Substitutions in a minibinder against a Lichenicola SCP2 protein

The target is an SCP2 sterol-binding domain-containing protein from Lichenicola, possibly a single domain of it: MSETQEIIEAIKEKSQLLSTLGHRVRIDLKDAGSILIDATEPDVAVTEADEDTEAETIITLSSENMQKLLSGKLNAMWAYTLGQLKIEGSQGVALKLSSLLKD

The starting binder has 78 residues: RRRRRRRRRRRRRREARLRREREIRALIQAMREALQQFRQQNAGRGLSEEELEEKEEELIRALEEEYSDRFEVILREL

The target site comprises Met77, Trp78, Tyr80, Thr81, Leu82, Gln91, Gly92, Val93, Leu95 and Lys96 in helices, and His23, Asn75 and Ser90 in loops. All structures and effects on binding come from computation, not experiment. Substitutions are made in the working design, meaning the best binder so far, and the residues they contact belong to the target.

1. Glutamate 21, in binder helix 1, changes to aspartate. The starting binder has no reliable placement, so its contacts are unknown. In short, better binding is predicted. Asp21 packs against target Ser90 and hydrogen-bonds to it and to the backbone of Gln91 and Gly92. The shorter side chain probably positions its carboxylate well where loop meets helix. This becomes the working design.

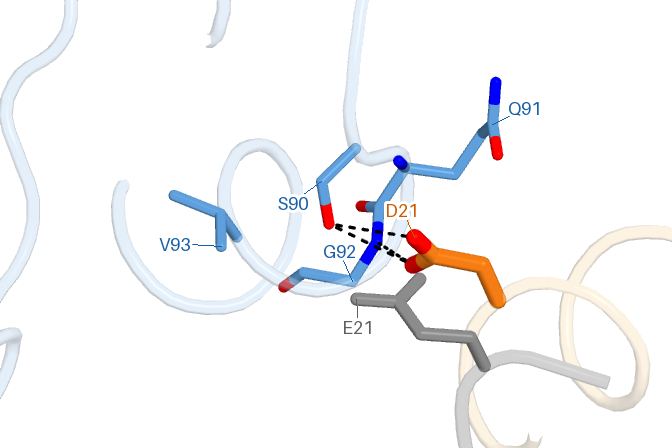
Glutamate 21 to aspartate, with the old side chain gray, the new one orange, and target Ser90, Gln91, Gly92 and Val93 blue. Each close-up shows one of several predicted models, with close polar atoms joined by dashes; the text counts only contacts that most of the models share.

2. Isoleucine 24, which rests against target Gln91 from helix 1, changes to valine. This would seem to leave predicted affinity lower. The binder loses its defined placement, perhaps because this interface has little packing to spare. Ile24 stays.

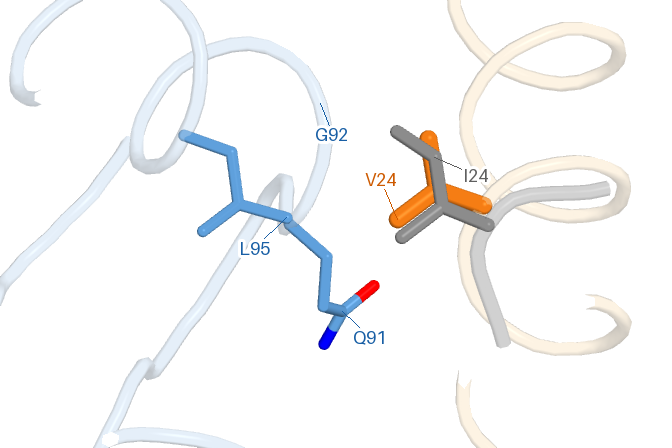
Isoleucine 24 to valine, beside target Gln91, Gly92 and Leu95.

3. Arginine 17 to histidine replaces a helix 1 residue that forms a salt bridge with target Glu56. The binder is expected to attach less firmly. No dependable complex emerges, and histidine, shorter and mostly neutral, plausibly cannot maintain the bridge.

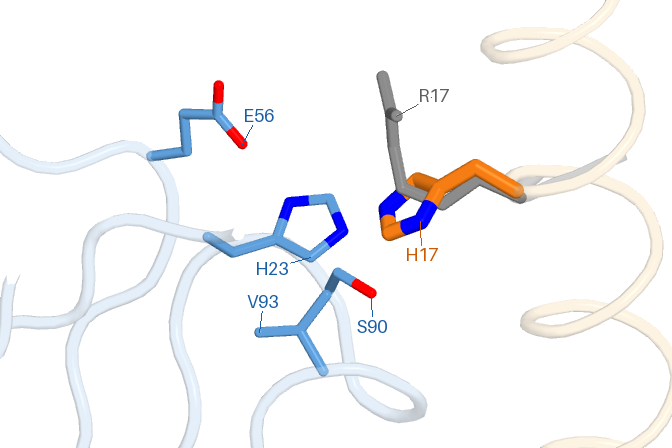
Arginine 17 to histidine, near target His23, Glu56, Ser90 and Val93.

4. Arginine 3 to tryptophan accompanies arginine 17 to aspartate in helix 1. Arg3 has no persistent contact, while Arg17 pairs with target Glu56. The prediction is worse binding, with the placement uncertain. Aspartate might repel Glu56, but its effect is not isolated. Both arginines stay.

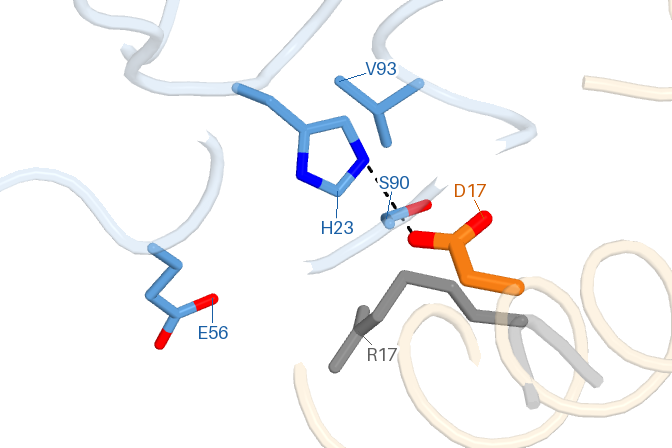
Arginine 17 to aspartate, near target His23, Glu56, Ser90 and Val93.

5. Arginine 32 to serine is paired with phenylalanine 71 to serine. Arg32 (helix 1) hydrogen-bonds to the backbone of target Tyr80 and Thr81, and Phe71 (helix 2) lies against Met77. Computed affinity appears lower, and the binder finds no clear position. Small serines may sacrifice either set of contacts, and neither is kept.

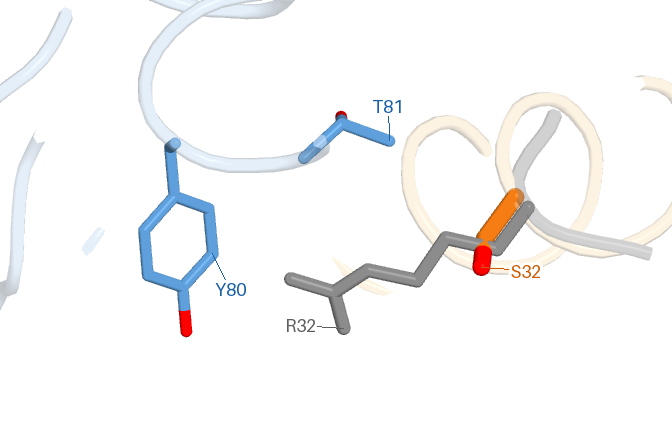
Arginine 32 to serine, beside target Tyr80 and Thr81.

6. Methionine 31, which meets target Met77 and Trp78 from helix 1, changes to phenylalanine. Carrying it, the binder is predicted to attach far less firmly. The complex is no longer well defined, suggesting that a rigid ring fits poorly here.

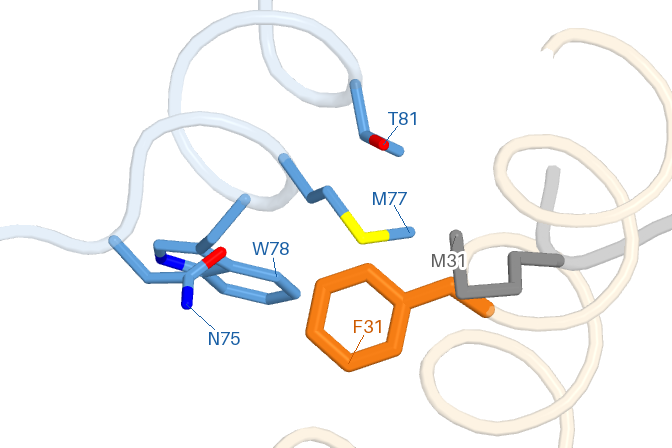
Methionine 31 to phenylalanine, among target Asn75, Met77, Trp78 and Thr81.

7. Methionine 31 to leucine alters the same contact with target Met77 and Trp78. Put briefly, binding is expected to improve. Leucine retains both partners, and its compact, less flexible side chain may settle against them at lower cost. Leu31 joins the working design.

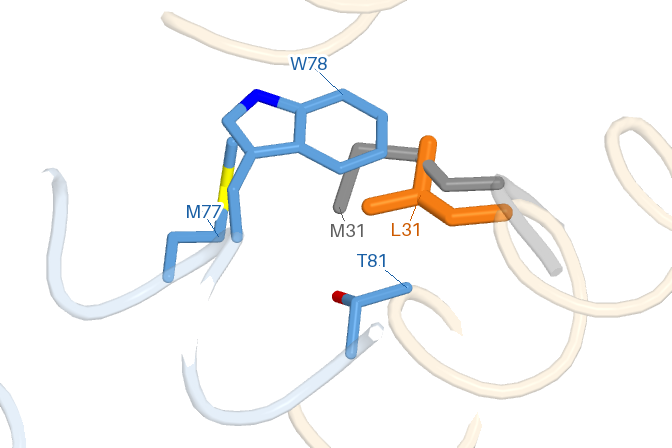
Methionine 31 to leucine, beside target Met77, Trp78 and Thr81.

8. Aspartate 21, bonded to target Ser90 and the backbone of Gln91 and Gly92, reverts to glutamate. This seems to leave modelled affinity lower. Glu21 keeps only the Ser90 hydrogen bond, while binder Ile24 and Arg25 lose interactions with Gln91, and binder Ile28 with Thr81. The extra methylene may displace helix 1, and Asp21 stays.

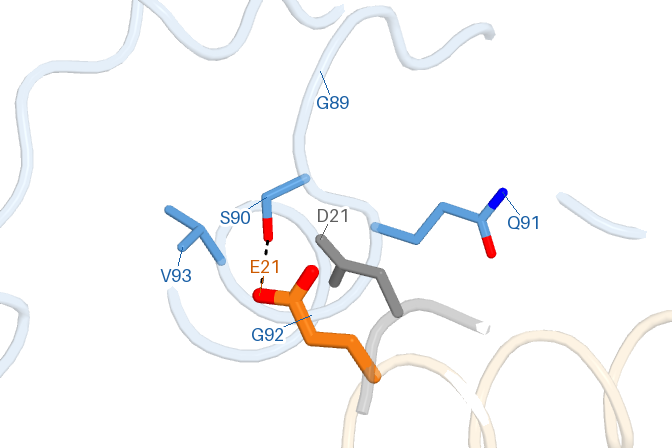
Aspartate 21 to glutamate, beside target Gly89 through Val93.

9. This design combines arginine 39 to tyrosine in helix 1 with glutamate 64 to alanine and arginine 76 to leucine in helix 2. Arg39 grazes target Leu82, Glu64 packs against and hydrogen-bonds to Trp78, and Arg76 has no regular partner. The binder is predicted to hold less firmly. Tyr39 and Leu76 make no lasting contacts, and Ala64 keeps the packing without the hydrogen bond, one possible cause. None is kept.

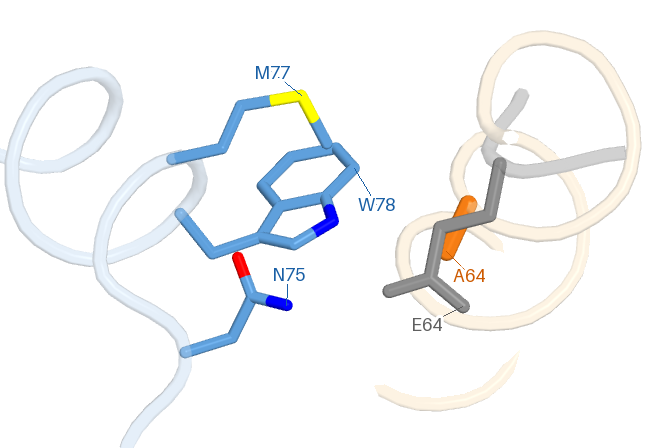
Glutamate 64 to alanine, near target Asn75, Met77 and Trp78.

10. The substitutions are arginine 32 to leucine, leucine 75 to phenylalanine and leucine 78 to glutamate. Arg32 bonds to the target backbone at Tyr80 and Thr81, Leu75 (helix 2) meets Leu95 and Lys96, and the terminal Leu78 meets Gly92 and Lys96. The prediction is much worse binding, with no reliable placement. Three contact points change together, so the cause cannot be assigned.

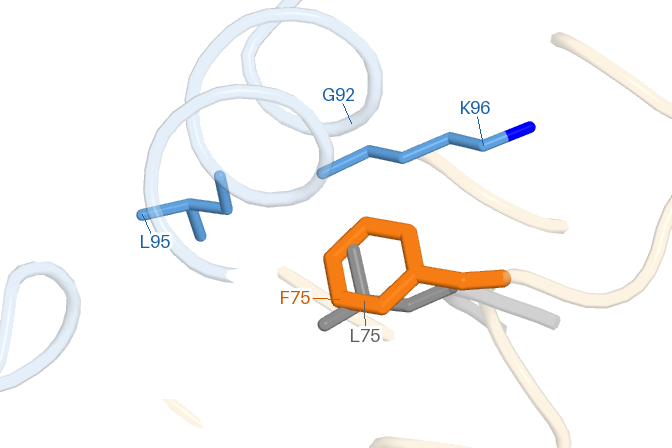
Leucine 75 to phenylalanine, beside target Gly92, Leu95 and Lys96.

11. Glutamate 64 to asparagine and phenylalanine 71 to methionine alter the helix 2 contacts with target Trp78 and Met77, respectively. The pair appears to leave predicted affinity much higher. Asn64 preserves the hydrogen bond and packing, while Met71 reaches Leu95 as well as Met77. Flexible methionine may span this hydrophobic surface better, although either substitution could be responsible. Both are carried forward.

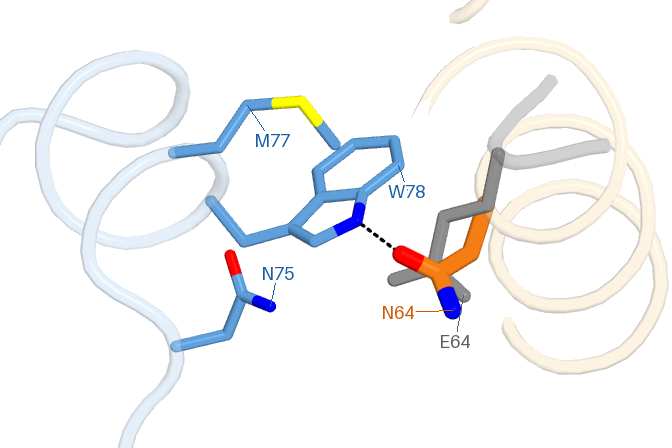
Glutamate 64 to asparagine, near target Asn75, Met77 and Trp78.

12. Leucine 31, seated against target Met77 and Trp78, changes to tryptophan. The binder is expected to attach far less firmly. As with phenylalanine, no trustworthy complex forms, suggesting that the space suits an aliphatic chain but not a bulky ring.

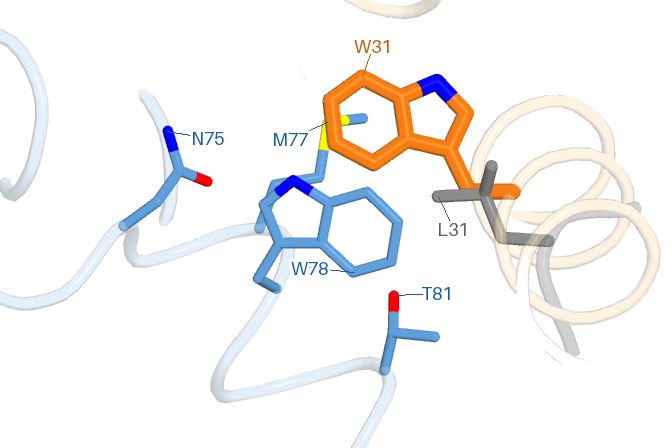
Leucine 31 to tryptophan, among target Asn75, Met77, Trp78 and Thr81.

13. Asparagine 64, a hydrogen-bonding and packing partner of target Trp78, changes to leucine. In short, much worse binding is predicted, and the placement becomes uncertain. Leucine is similar in size but cannot form the hydrogen bond, which points to a need for polarity here.

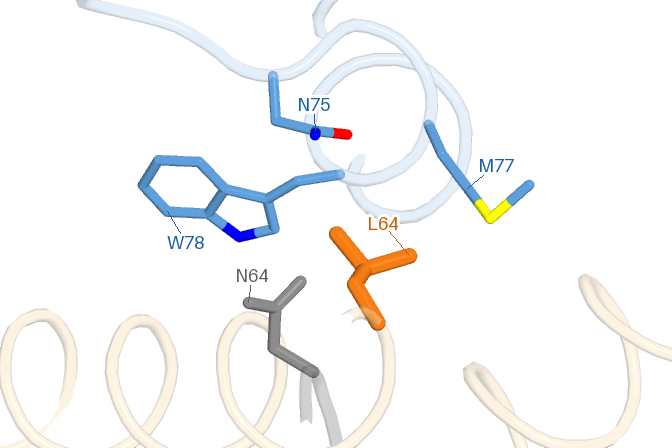
Asparagine 64 to leucine, near target Asn75, Met77 and Trp78.

14. Leucine 35, in light contact with target Trp78, Thr81 and Leu82 from helix 1, changes to alanine. This would seem to leave computed affinity far lower, with no settled complex. Such marginal contacts do not explain so large an effect; leucine may also brace the binder's own helices.

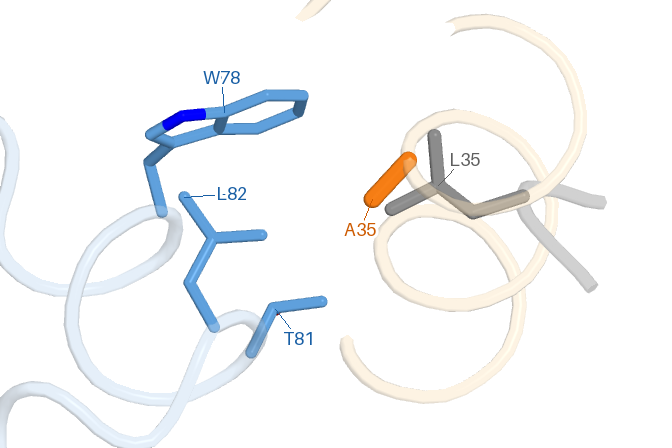
Leucine 35 to alanine, near target Trp78, Thr81 and Leu82.

15. This design combines arginine 4 to alanine, asparagine 64 to aspartate and leucine 78 to methionine. Arg4 (helix 1) has no stable contact, Asn64 bonds to target Trp78, and Leu78 now only brushes Lys96. The binder is predicted to attach more firmly. Ala4 remains unengaged, Asp64 keeps the bond and packing, and Met78 lies across Gly92, Val93 and Lys96. That broader packing may help, though it is not isolated. All three enter the working design.

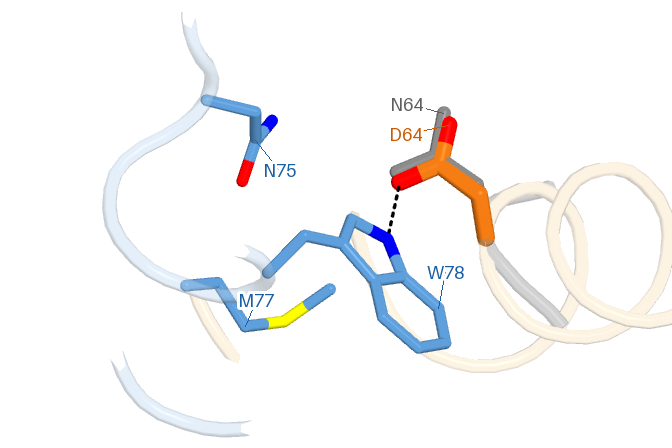
Asparagine 64 to aspartate, near target Asn75, Met77 and Trp78.

16. Aspartate 21 to glutamate comes with isoleucine 60 to lysine and arginine 76 to glutamate, the latter two in helix 2. Asp21 bonds to target Ser90 through Gly92, Ile60 rests on Trp78, and Arg76 grazes Lys96. Much worse binding is expected. Glu21 loses the backbone bonds, and binder Ile24 and Arg25 lose Gln91. Lys60 meets Trp78 and Leu82, Glu76 grazes Lys96, and binder Tyr67 gains Met77. The helix 1 losses, or a charge on hydrophobic surface, may outweigh the gains.

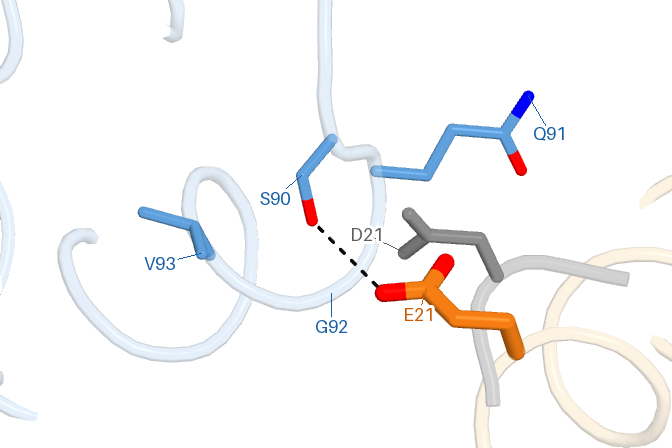
Aspartate 21 to glutamate, beside target Ser90 through Val93.

17. Arginine 17 and isoleucine 24 both change to methionine. Arg17 now only skims target His23, Ser90 and Val93, while Ile24 contacts Gln91 and Leu95. Modelled affinity appears far lower. The methionines make similar contacts, but binder Asp21 and Arg25 each lose a hydrogen bond to Gln91, perhaps through a small shift of the helix. Neither is kept.

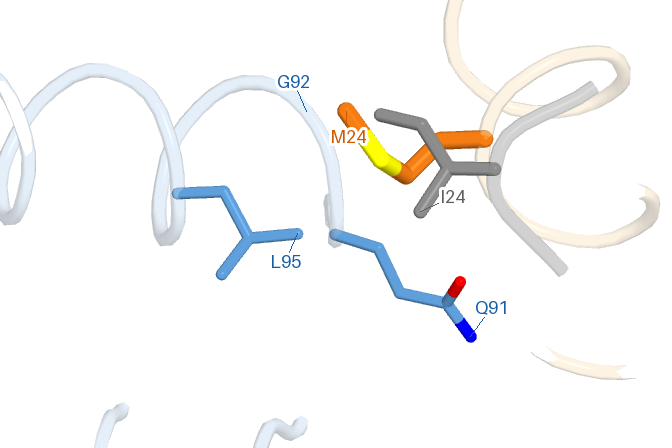
Isoleucine 24 to methionine, beside target Gln91, Gly92 and Leu95.

18. Helix 1 receives aspartate 21 to glutamate, isoleucine 24 to valine and leucine 27 to isoleucine. Asp21 bonds to target Ser90 through Gly92, Ile24 meets Gln91 and Leu95, and Leu27 brushes Met77. The binder is predicted to attach about as firmly. Glu21 bonds to Ser90 and the Gly92 backbone, Val24 meets Gln91 and Gly92, and Ile27 brushes Met77. Binder Arg25 loses its Gln91 bond, and binder Met78 loses Val93 and Lys96. Glu21 and Val24 each fare worse alone in earlier designs, so the smaller valine may make room for the longer glutamate. The working design stands.

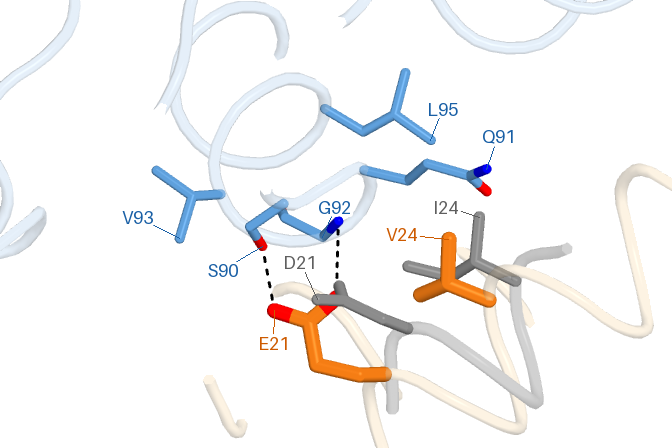
Aspartate 21 to glutamate and isoleucine 24 to valine, beside target Ser90 through Val93 and Leu95.

19. Arginine 13, a helix 1 residue without a consistent target partner, changes to lysine. The prediction is essentially no change in binding. Lysine likewise makes no lasting contact and preserves the charge, which probably explains the result. Arg13 stays.

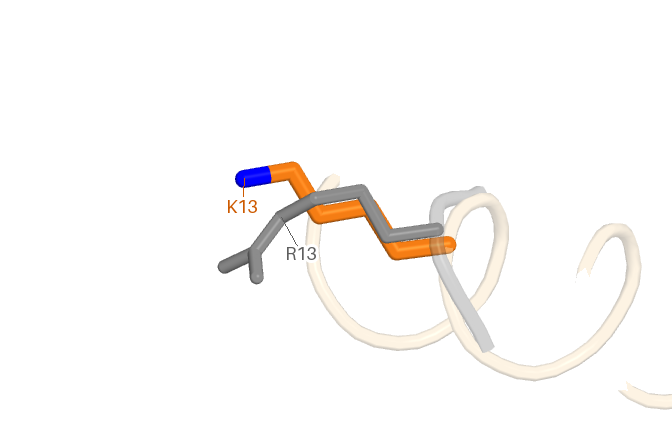
Arginine 13 to lysine, with no target residue close enough to draw.

The best binder overall is design 15, predicted to bind far better than the start: RRRARRRRRRRRRREARLRRDREIRALIQALREALQQFRQQNAGRGLSEEELEEKEEELIRALDEEYSDRMEVILREM

It carries Ala4, Asp21, Leu31, Asp64, Met71 and Met78, and its interface is modelled with confidence.

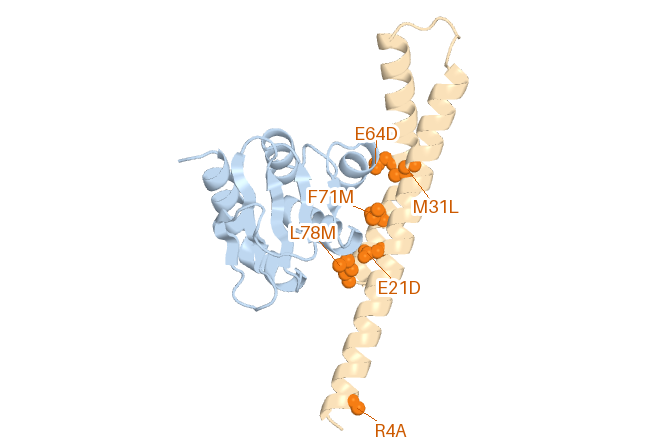
The final complex, with the target pale blue, the binder pale orange and side chains that differ from the start as orange spheres.

The predictions favor hydrophobic packing secured by a few hydrogen bonds. On binder helix 1, they favor aspartate at 21 for target Ser90 and the adjoining backbone, with Ile24 and Arg25 against Gln91. Binder Ile28 and Arg32 engage Tyr80 and Thr81, and leucine is preferred at 31, against Met77 and Trp78, and at 35.

On helix 2, binder Ile60 and Leu63 pack against target Trp78, together with a hydrogen-bonding residue such as aspartate or asparagine at 64. Binder Met71, Leu75 and the terminal Met78 supply nonpolar contacts across target Met77, Gly92, Val93, Leu95 and Lys96, although their separate contributions are untested. The predictions disfavor aromatic rings at 31, alanine at 35, leucine at 64, histidine at 17, and either glutamate at 21 or valine at 24 introduced alone.